Researcher: The target is polyhydroxyalkanoic acid synthase from Ignavibacteriota, possibly a single domain of it.

Target sequence: MSRIKKQFQTKYKADELKNWVSAELLPNPMLSQAINQAAWNGYDLFLDTKIGKGNIIIRDYLVDIDFELNFIGSMASKTIEDTLDQEFKKLESKK

Starting minibinder: SSEKVLLRFAFDLIVLASNFVDAMEKAKSKEEFEKAFKNFEEQVKKKRKEAEEEAEKEEEEEN

Backbone model:
Amino acid sequence: MSRIKKQFQTKYKADELKNWVSAELLPNPMLSQAINQAAWNGYDLFLDTKIGKGNIIIRDYLVDIDFELNFIGSMASKTIEDTLDQEFKKLESKK
Amino acid sequence: SSEKVLLRFAFDLIVLASNFVDAMEKAKSKEEFEKAFKNFEEQVKKKRKEAEEEAEKEEEEEN
Repeated sequence: MSRIKKQFQTKYKADELKNWVSAELLPNPMLSQAINQAAWNGYDLFLDTKIGKGNIIIRDYLVDIDFELNFIGSMASKTIEDTLDQEFKKLESKK
Repeated sequence: SSEKVLLRFAFDLIVLASNFVDAMEKAKSKEEFEKAFKNFEEQVKKKRKEAEEEAEKEEEEEN
């Protein structure tokens, strides 16, 4: 099983980003097919999905992604992790 | 912003990987398994390019 842990800084306060996630990301009907459960605990978004489960942790000026892929999701893990790492590096290099 | 674009991309990857799982569950031959994985990789590349273009627009607006 694979675990994806990523952290990045943002220019947003936690309540602003949470509201944006709830209004702009979660209402995606394609996500509803992939997600068994999505639940907020304060500013932590718990996701239980077809490929694994974990949290998106929202704080002032910071996001922490902590997601554990299940057996089937781990078949895609290298592609997912490599792609996210490359995008995180691009975000950091542009600062 | 680039941070919002990155978050959207992470959620898009969950969708693409879920579609891959569905395709793997329906595949009945080695050719179909290989096609499912190649399609997943192609969709990830496409979505990644879209995210990069969106992030570039966000940075231009910040200037």

Modeller: Every structure and binding outcome here is predicted by computation, and none is measured.

Researcher: What happens with Glu3Lys and Leu7Ile, both in the binder's first helix?

Modeller: The variant is expected to be a weaker binder, so the starting design remains the incumbent, our best so far. Lys3 lies against target Phe8 and Thr10, as glutamate does. Ile7 keeps target Phe8, Leu17 and Trp20 but trades Val63 for Leu25. Branching nearer the backbone may fit this hydrophobic patch less well, though the charge reversal could also contribute.

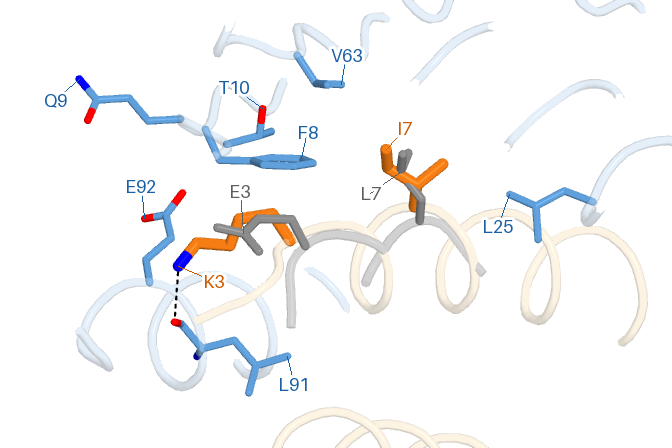
Leu7Ile and Glu3Lys, with old side chains gray, new ones orange, and target residues including Phe8, Thr10, Leu25 and Val63 blue. Only one of the repeated predictions is pictured each time, with dashes for its possible hydrogen bonds; a bond that most other predictions lack is treated as absent in the text.

Researcher: What about Leu7Lys, Phe20Tyr, Phe40Ala and Arg48Tyr?

Modeller: A far weaker binder is expected. It cannot be placed reliably on the target, so its contacts are unknown. In the incumbent, Leu7 sits among hydrophobic residues, Phe20 and Phe40 meet target Ala76, and Arg48 pairs with target Glu87. Burying a lysine or removing a ring could each be costly, but no swap can be singled out.

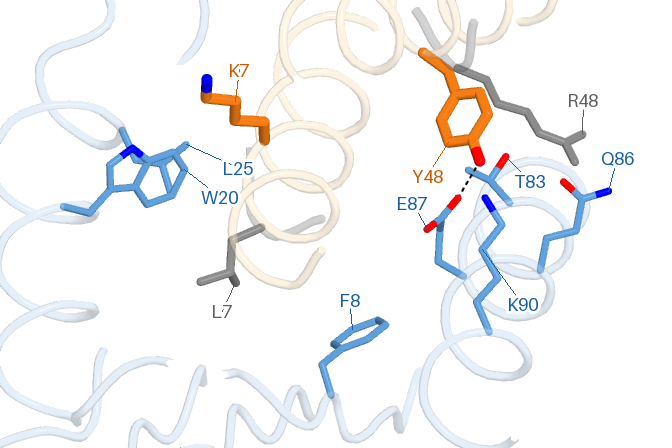
Arg48Tyr and Leu7Lys, with target Phe8, Trp20, Gln86 and Glu87.

Researcher: The next round has Leu16Val and, in the second helix, Glu52Arg.

Modeller: This is expected to be a stronger binder and becomes the incumbent. Neither residue at 16 holds a lasting target contact. Glu52 pairs with target Lys90 but sits beside the negative Glu87. Arg52 reverses that, forming a salt bridge to Glu87 while lying near Lys90. Relieving repulsion between the acids plausibly helps, although Val16 could act indirectly.

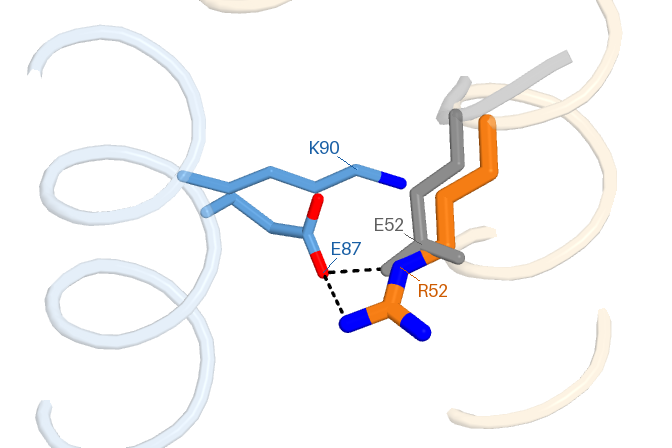
Glu52Arg beside target Glu87 and Lys90.

Researcher: How do Arg52Gln and Glu62Lys compare with that?

Modeller: Predicted binding is about the same, and the incumbent stays. Gln52 gives up the salt bridge to target Glu87 and only grazes Lys90. In the binder's tail, Lys62 brings a positive charge near target Lys11. The bridge from position 52 therefore looks dispensable.

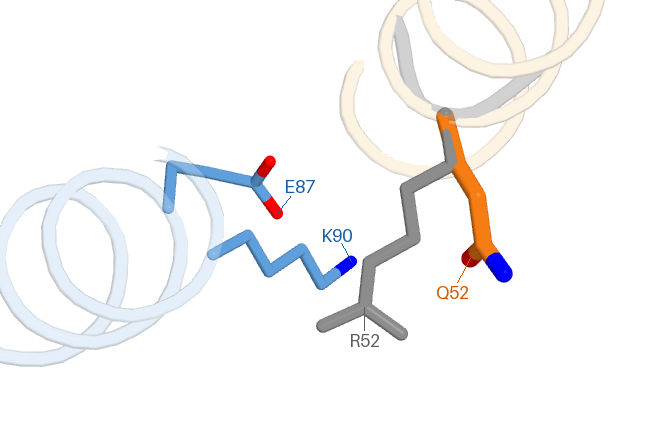
Arg52Gln with target Glu87 and Lys90.

Researcher: And Glu3Asp with Val21Tyr?

Modeller: They are expected to give a comparable binder, so neither is kept. The shorter Asp3 retains target Thr10, leaves Leu91 for Tyr12, and hydrogen bonds to the backbone of Lys11. Tyr21 keeps target Ile72 but loses Ile51. These changes may offset each other or simply matter little.

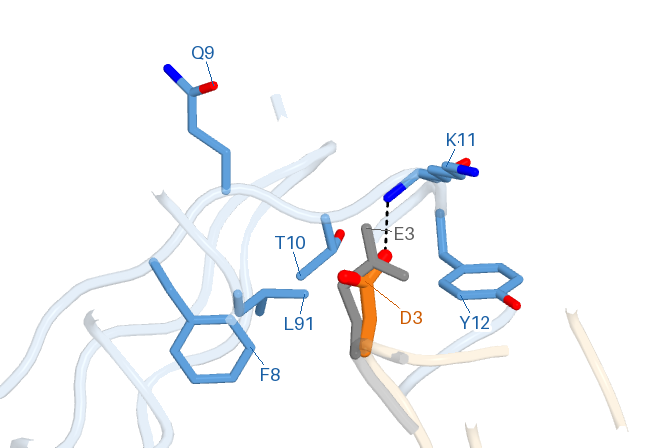
Glu3Asp near target Thr10, Lys11, Tyr12 and Leu91.

Researcher: What do Ile14Asn and Phe40Arg do?

Modeller: The design is expected to be a much weaker binder, and no dependable bound arrangement emerges. The incumbent's Ile14 rests on target Leu31 and Thr49, and its Phe40 on target Ala76 and Thr79. Both swaps put polar groups in place of hydrophobic packing, where shedding water probably costs more than it returns.

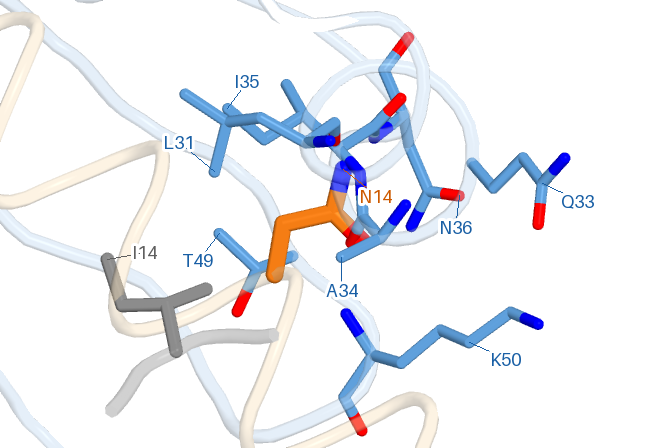
Ile14Asn overlaid on the earlier design's pose, with target Leu31, Ala34 and Thr49.

Researcher: Suppose the swaps are Arg52Asn and Glu62Ser.

Modeller: Expected binding is essentially unchanged, and the incumbent holds. Asn52 replaces the bridge to target Glu87 with a hydrogen bond to Lys90. Ser62 loses a marginal contact with target Lys11. Again, a neutral amide seems to serve at 52 about as well as arginine.

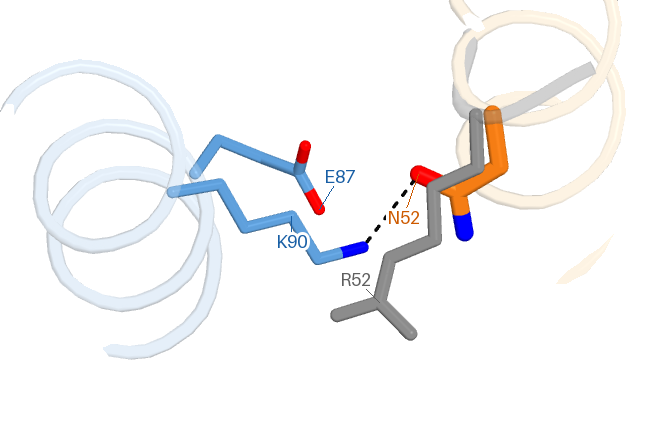
Arg52Asn alongside target Glu87 and Lys90.

Researcher: How does Ser18Glu fare with Arg52Lys?

Modeller: The prediction is a far weaker binder. Glu18, in the first helix, meets target Ala34 and Lys50 just as serine does, gaining no salt bridge to that lysine. Lys52 stays positive but drops away from target Glu87. Since other rounds tolerate losing that bridge, a large, charged residue at 18 is the likelier problem.

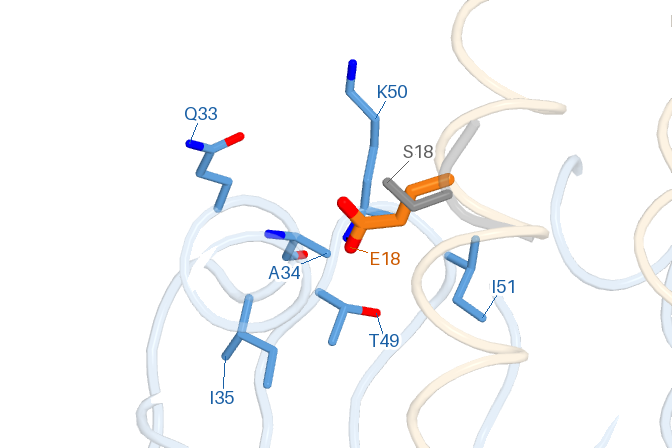
Ser18Glu with target Ala34, Lys50 and Ile51.

Researcher: Take Ser1Gly, Leu13Ile, Asp22Asn and Arg52Lys together.

Modeller: That combination is expected to be a weaker binder. Gly1 hydrogen bonds to target Tyr12 through its backbone but lacks serine's packing, and Ile13 shifts from target Leu84 to Ile80. Asn22 turns a salt bridge with target Lys50 into a hydrogen bond, while Lys52 loses target Glu87 and remains near the positive Lys90. Several small costs may add up.

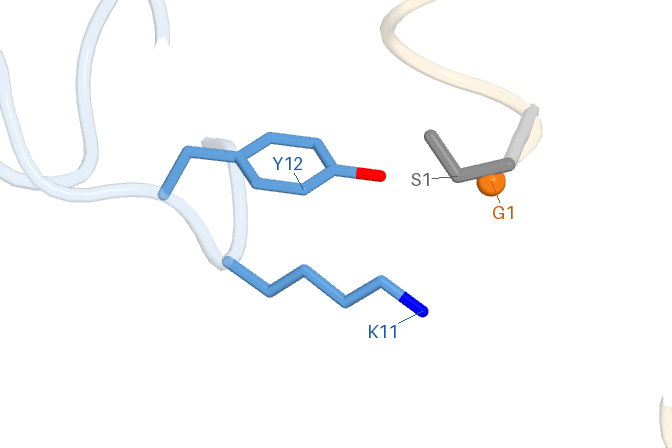
Ser1Gly next to target Lys11 and Tyr12.

Researcher: What comes of Leu6Phe and Ala17Arg in the first helix?

Modeller: A weaker binder is expected. Phe6 adds target Leu84 to leucine's contacts with Phe8, Glu87 and Phe88. Arg17 extends beyond target Ile51 to Leu69, Ser77 and Ile80, carrying a charge into mostly hydrophobic surroundings. Binder Phe20, Val21 and Met24 each lose a contact, suggesting that the added bulk disturbs packing farther along the helix.

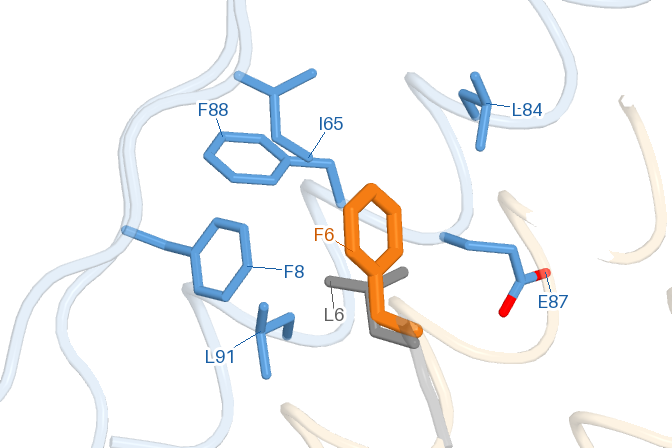
Leu6Phe among target Phe8, Leu84, Glu87 and Phe88.

Researcher: And Lys4Leu with Arg48Gln?

Modeller: The pair is expected to make a stronger binder, and both enter the incumbent. Leu4 keeps lysine's contacts with target Tyr12 and Trp20, offering those rings an uncharged surface. In the second helix, Gln48 preserves the hydrogen bond to target Gln86 and replaces the Glu87 salt bridge with another hydrogen bond. An amide can both donate and accept, which may suit this polar patch.

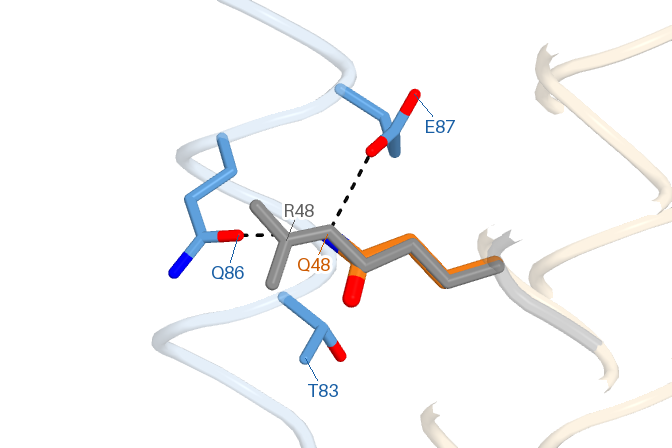
Arg48Gln with target Thr83, Gln86 and Glu87.

Researcher: Where do Leu7Val and Phe37Arg lead?

Modeller: To what is expected to be a weaker binder. Val7 still meets target Phe8 and Trp20 but no longer reaches Val63. Phe37 only skims target Met75 and Thr79, whereas Arg37 hydrogen bonds to the Met75 backbone. Valine's smaller size and poorer fit in helices may outweigh that bond, though the arginine could carry its own cost.

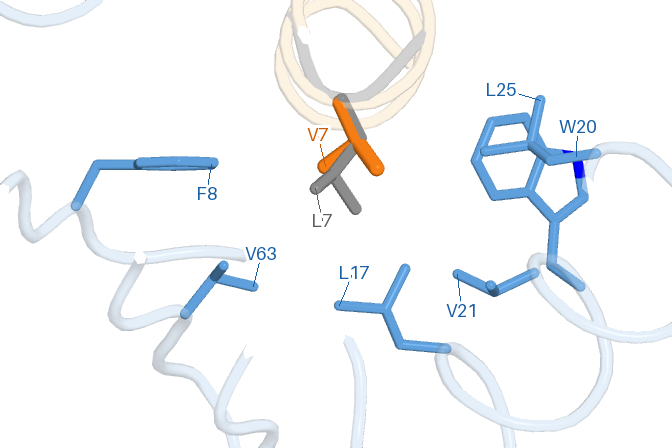
Leu7Val near target Phe8, Trp20 and Val63.

Researcher: What if Leu4Lys restores the lysine, alongside Leu6Ile?

Modeller: The binder is expected to be about equally strong, so the incumbent stands. Lys4 contacts target Tyr12 and Trp20 as leucine does. Ile6 keeps target Glu87 and Phe88 while exchanging Phe8 for Leu91. This hints that Gln48 matters more than Leu4 in the earlier gain, although the swap at 6 prevents a clean comparison.

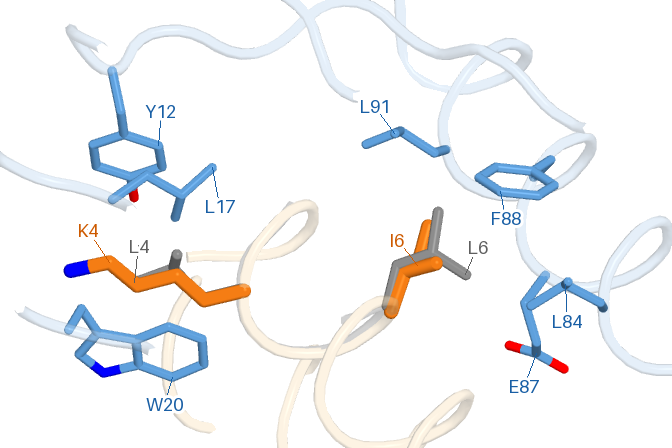
Leu6Ile and Leu4Lys, with target Tyr12, Trp20, Phe88 and Leu91.

Researcher: Another round combines Leu6Met, Phe9Leu, Glu41Leu and Arg52Glu.

Modeller: That design is expected to be a far weaker binder. Met6 adds target Leu84, and Leu41 settles against target Thr79, which glutamate hardly reaches. However, Leu9 loses the aromatic ring and its contact with target Thr83. Glu52 regains the bridge to target Lys90 but puts an acid beside Glu87 again. That repulsion and the smaller residue at 9 are plausible causes.

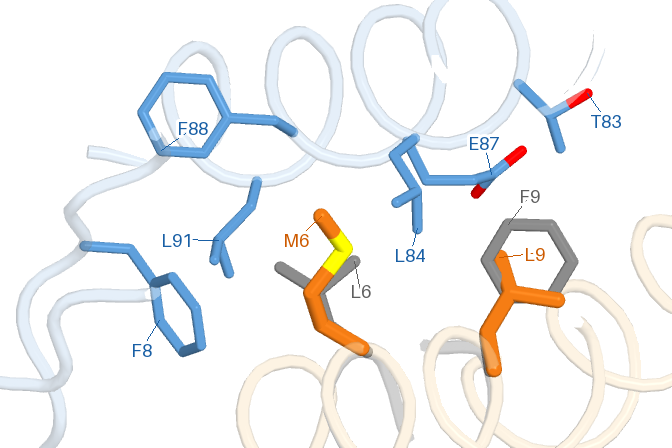
Leu6Met and Phe9Leu, with target Phe8, Thr83, Leu84 and Glu87.

Researcher: How about Phe20Met and Ala55Leu?

Modeller: Binding is predicted to weaken. Phe20 lies against target Met75 and Ala76, while the flexible Met20 merely brushes Ile72 and Ala76. Position 55 stays peripheral, its faint contact moving from target Lys94 to Glu87. Binder Leu6 and Leu7 also lose target Phe8. The broad ring at 20 may help seat the helix.

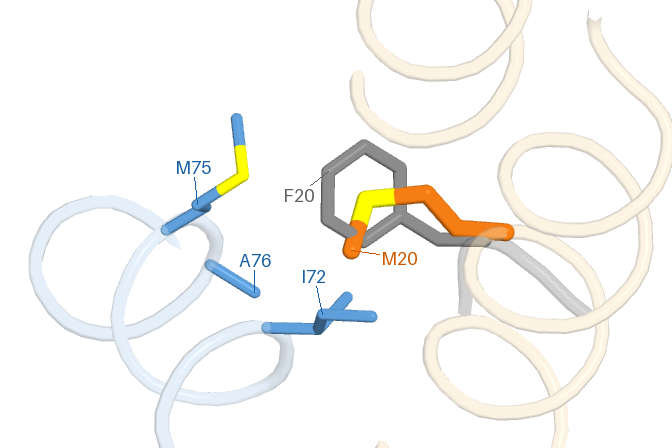
Phe20Met beside target Ile72, Met75 and Ala76.

Researcher: What is the outcome for Leu7Phe and Phe37Leu?

Modeller: It is expected to be a weaker binder. Phe7 keeps leucine's partners and adds target Leu17, Val21, Leu25 and Ile56, while Leu37 loses slight contacts with target Met75 and Thr79. Nearby, binder Leu6 loses target Phe8 and binder Phe11 loses target Leu45. The larger ring may win its contacts by displacing its neighbours.

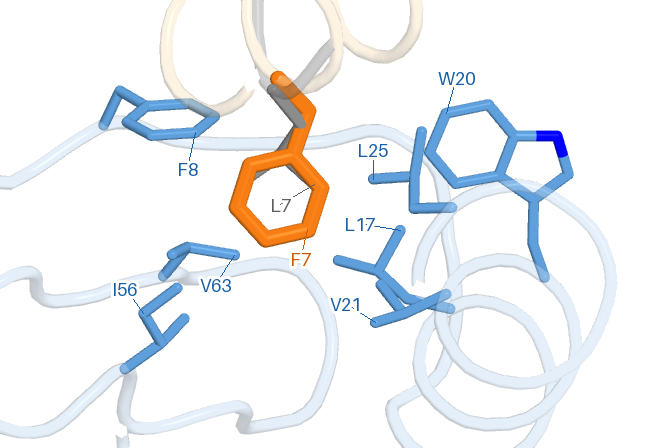
Leu7Phe among target Phe8, Leu17, Trp20, Val21, Leu25, Ile56 and Val63.

Researcher: And Ser18Leu paired with Asp22Ser?

Modeller: The expectation is a weaker binder. Leu18 adds target Gln33 to serine's contacts with Ala34 and Lys50, but Ser22 gives up both packing and the salt bridge with target Lys50. The missing charge pair, extra bulk at 18, or both could be responsible.

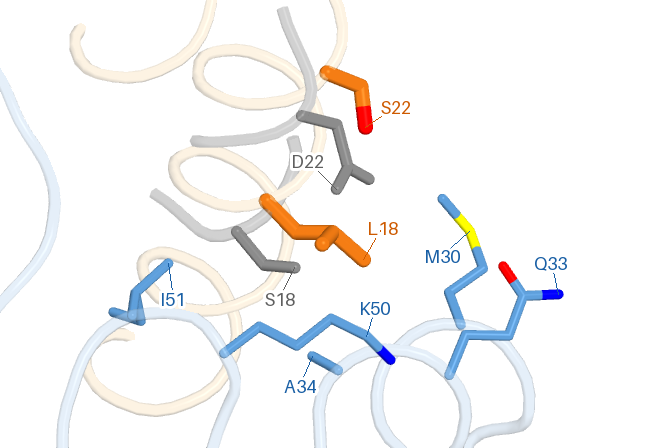
Ser18Leu and Asp22Ser, with target Gln33, Ala34 and Lys50.

Researcher: What about Ala10Ile, Ser18Ala, Phe33Met and Glu60Ala?

Modeller: This set is expected to give a stronger binder, and all four join the incumbent. Ala10 scarcely reaches target Ile65 and Leu84, whereas Ile10 nestles against Ile65 and Phe88, perhaps filling spare hydrophobic space. Ala18 keeps target Ala34 and Lys50 with a small side chain that favors helices. Positions 33 and 60 have no persistent target contact before or after. The contacts point toward 10 and perhaps 18, but neither is tested alone.

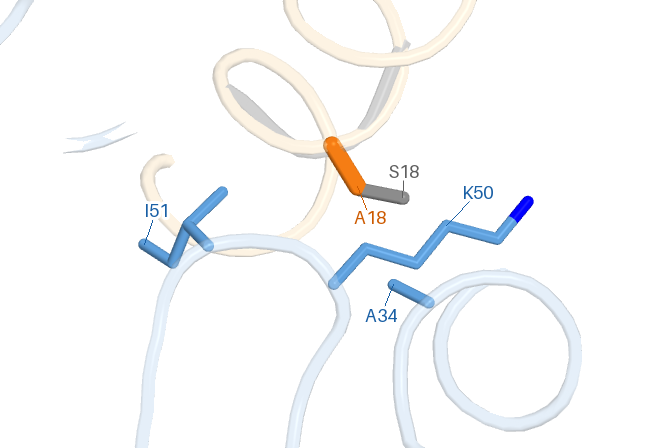
Ser18Ala near target Ala34, Lys50 and Ile51.

Researcher: How do Leu4Ile, Phe20Tyr, Phe37Leu and Phe40Thr fare?

Modeller: Together they are expected to yield a much weaker binder. Ile4 retains target Tyr12 and Trp20, and Leu37 makes firmer contact with target Ala76. But Tyr20 loses target Met75, and the small, polar Thr40 lets go of target Ala76 and Thr79. Reduced hydrophobic cover over this target helix is a likely explanation.

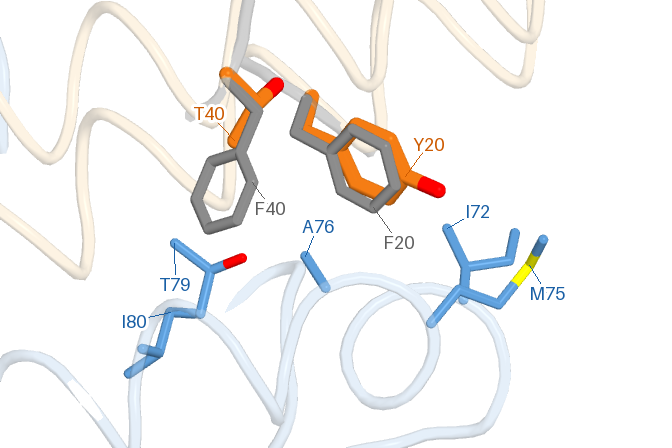
Phe20Tyr and Phe40Thr, with target Met75, Ala76 and Thr79.

Researcher: Which design comes out best overall?

Modeller: The incumbent carrying Lys4Leu, Ala10Ile, Leu16Val, Ser18Ala, Phe33Met, Arg48Gln, Glu52Arg and Glu60Ala. It is expected to be a far stronger binder than the starting design, and its interface is predicted with confidence.

Final sequence: SSELVLLRFIFDLIVVAANFVDAMEKAKSKEEMEKAFKNFEEQVKKKQKEAREEAEKEEAEEN

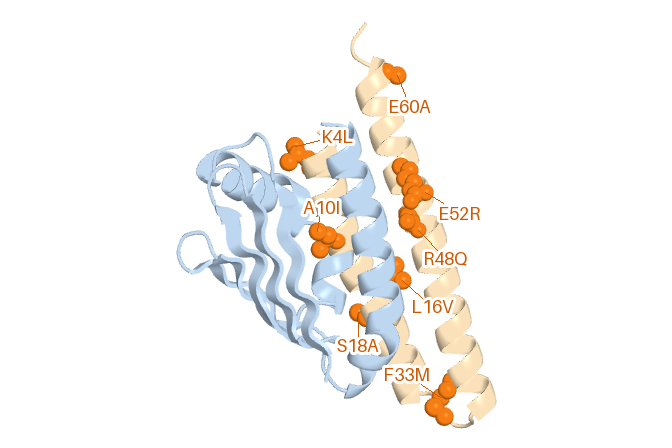
The whole final complex, with the target pale blue, the binder pale orange, and side chains that differ from the start as orange spheres.

Researcher: So what does this target want from a binder?

Modeller: The predictions favor a closely fitted hydrophobic face on the first helix, though swaps come in groups and each preference is an inference. Leucine suits binder position 7, against target Phe8 and Trp20, and isoleucine suits 10, against target Ile65 and Phe88. Binder Phe9, Leu13 and Ile14 extend that face. So does Phe11, never varied, which sits among target Leu25, Leu31, Leu45, Leu47 and Ile56. Alanine is favored at binder positions 17 and 18, and phenylalanine at 20 and 40 to cover target Met75, Ala76 and Thr79.

At the polar edges, the predictions favor binder Asp22 opposite target Lys50, and binder Gln48 hydrogen bonding to target Gln86 and Glu87. Arginine or a neutral amide serves at 52.

They disfavor an acid at 52, polar or charged replacements at 7, 14 and 40, and bulky side chains at 17 and 18. Extra contacts alone are a poor guide, since a larger side chain can touch more of the target while its neighbours lose their hold.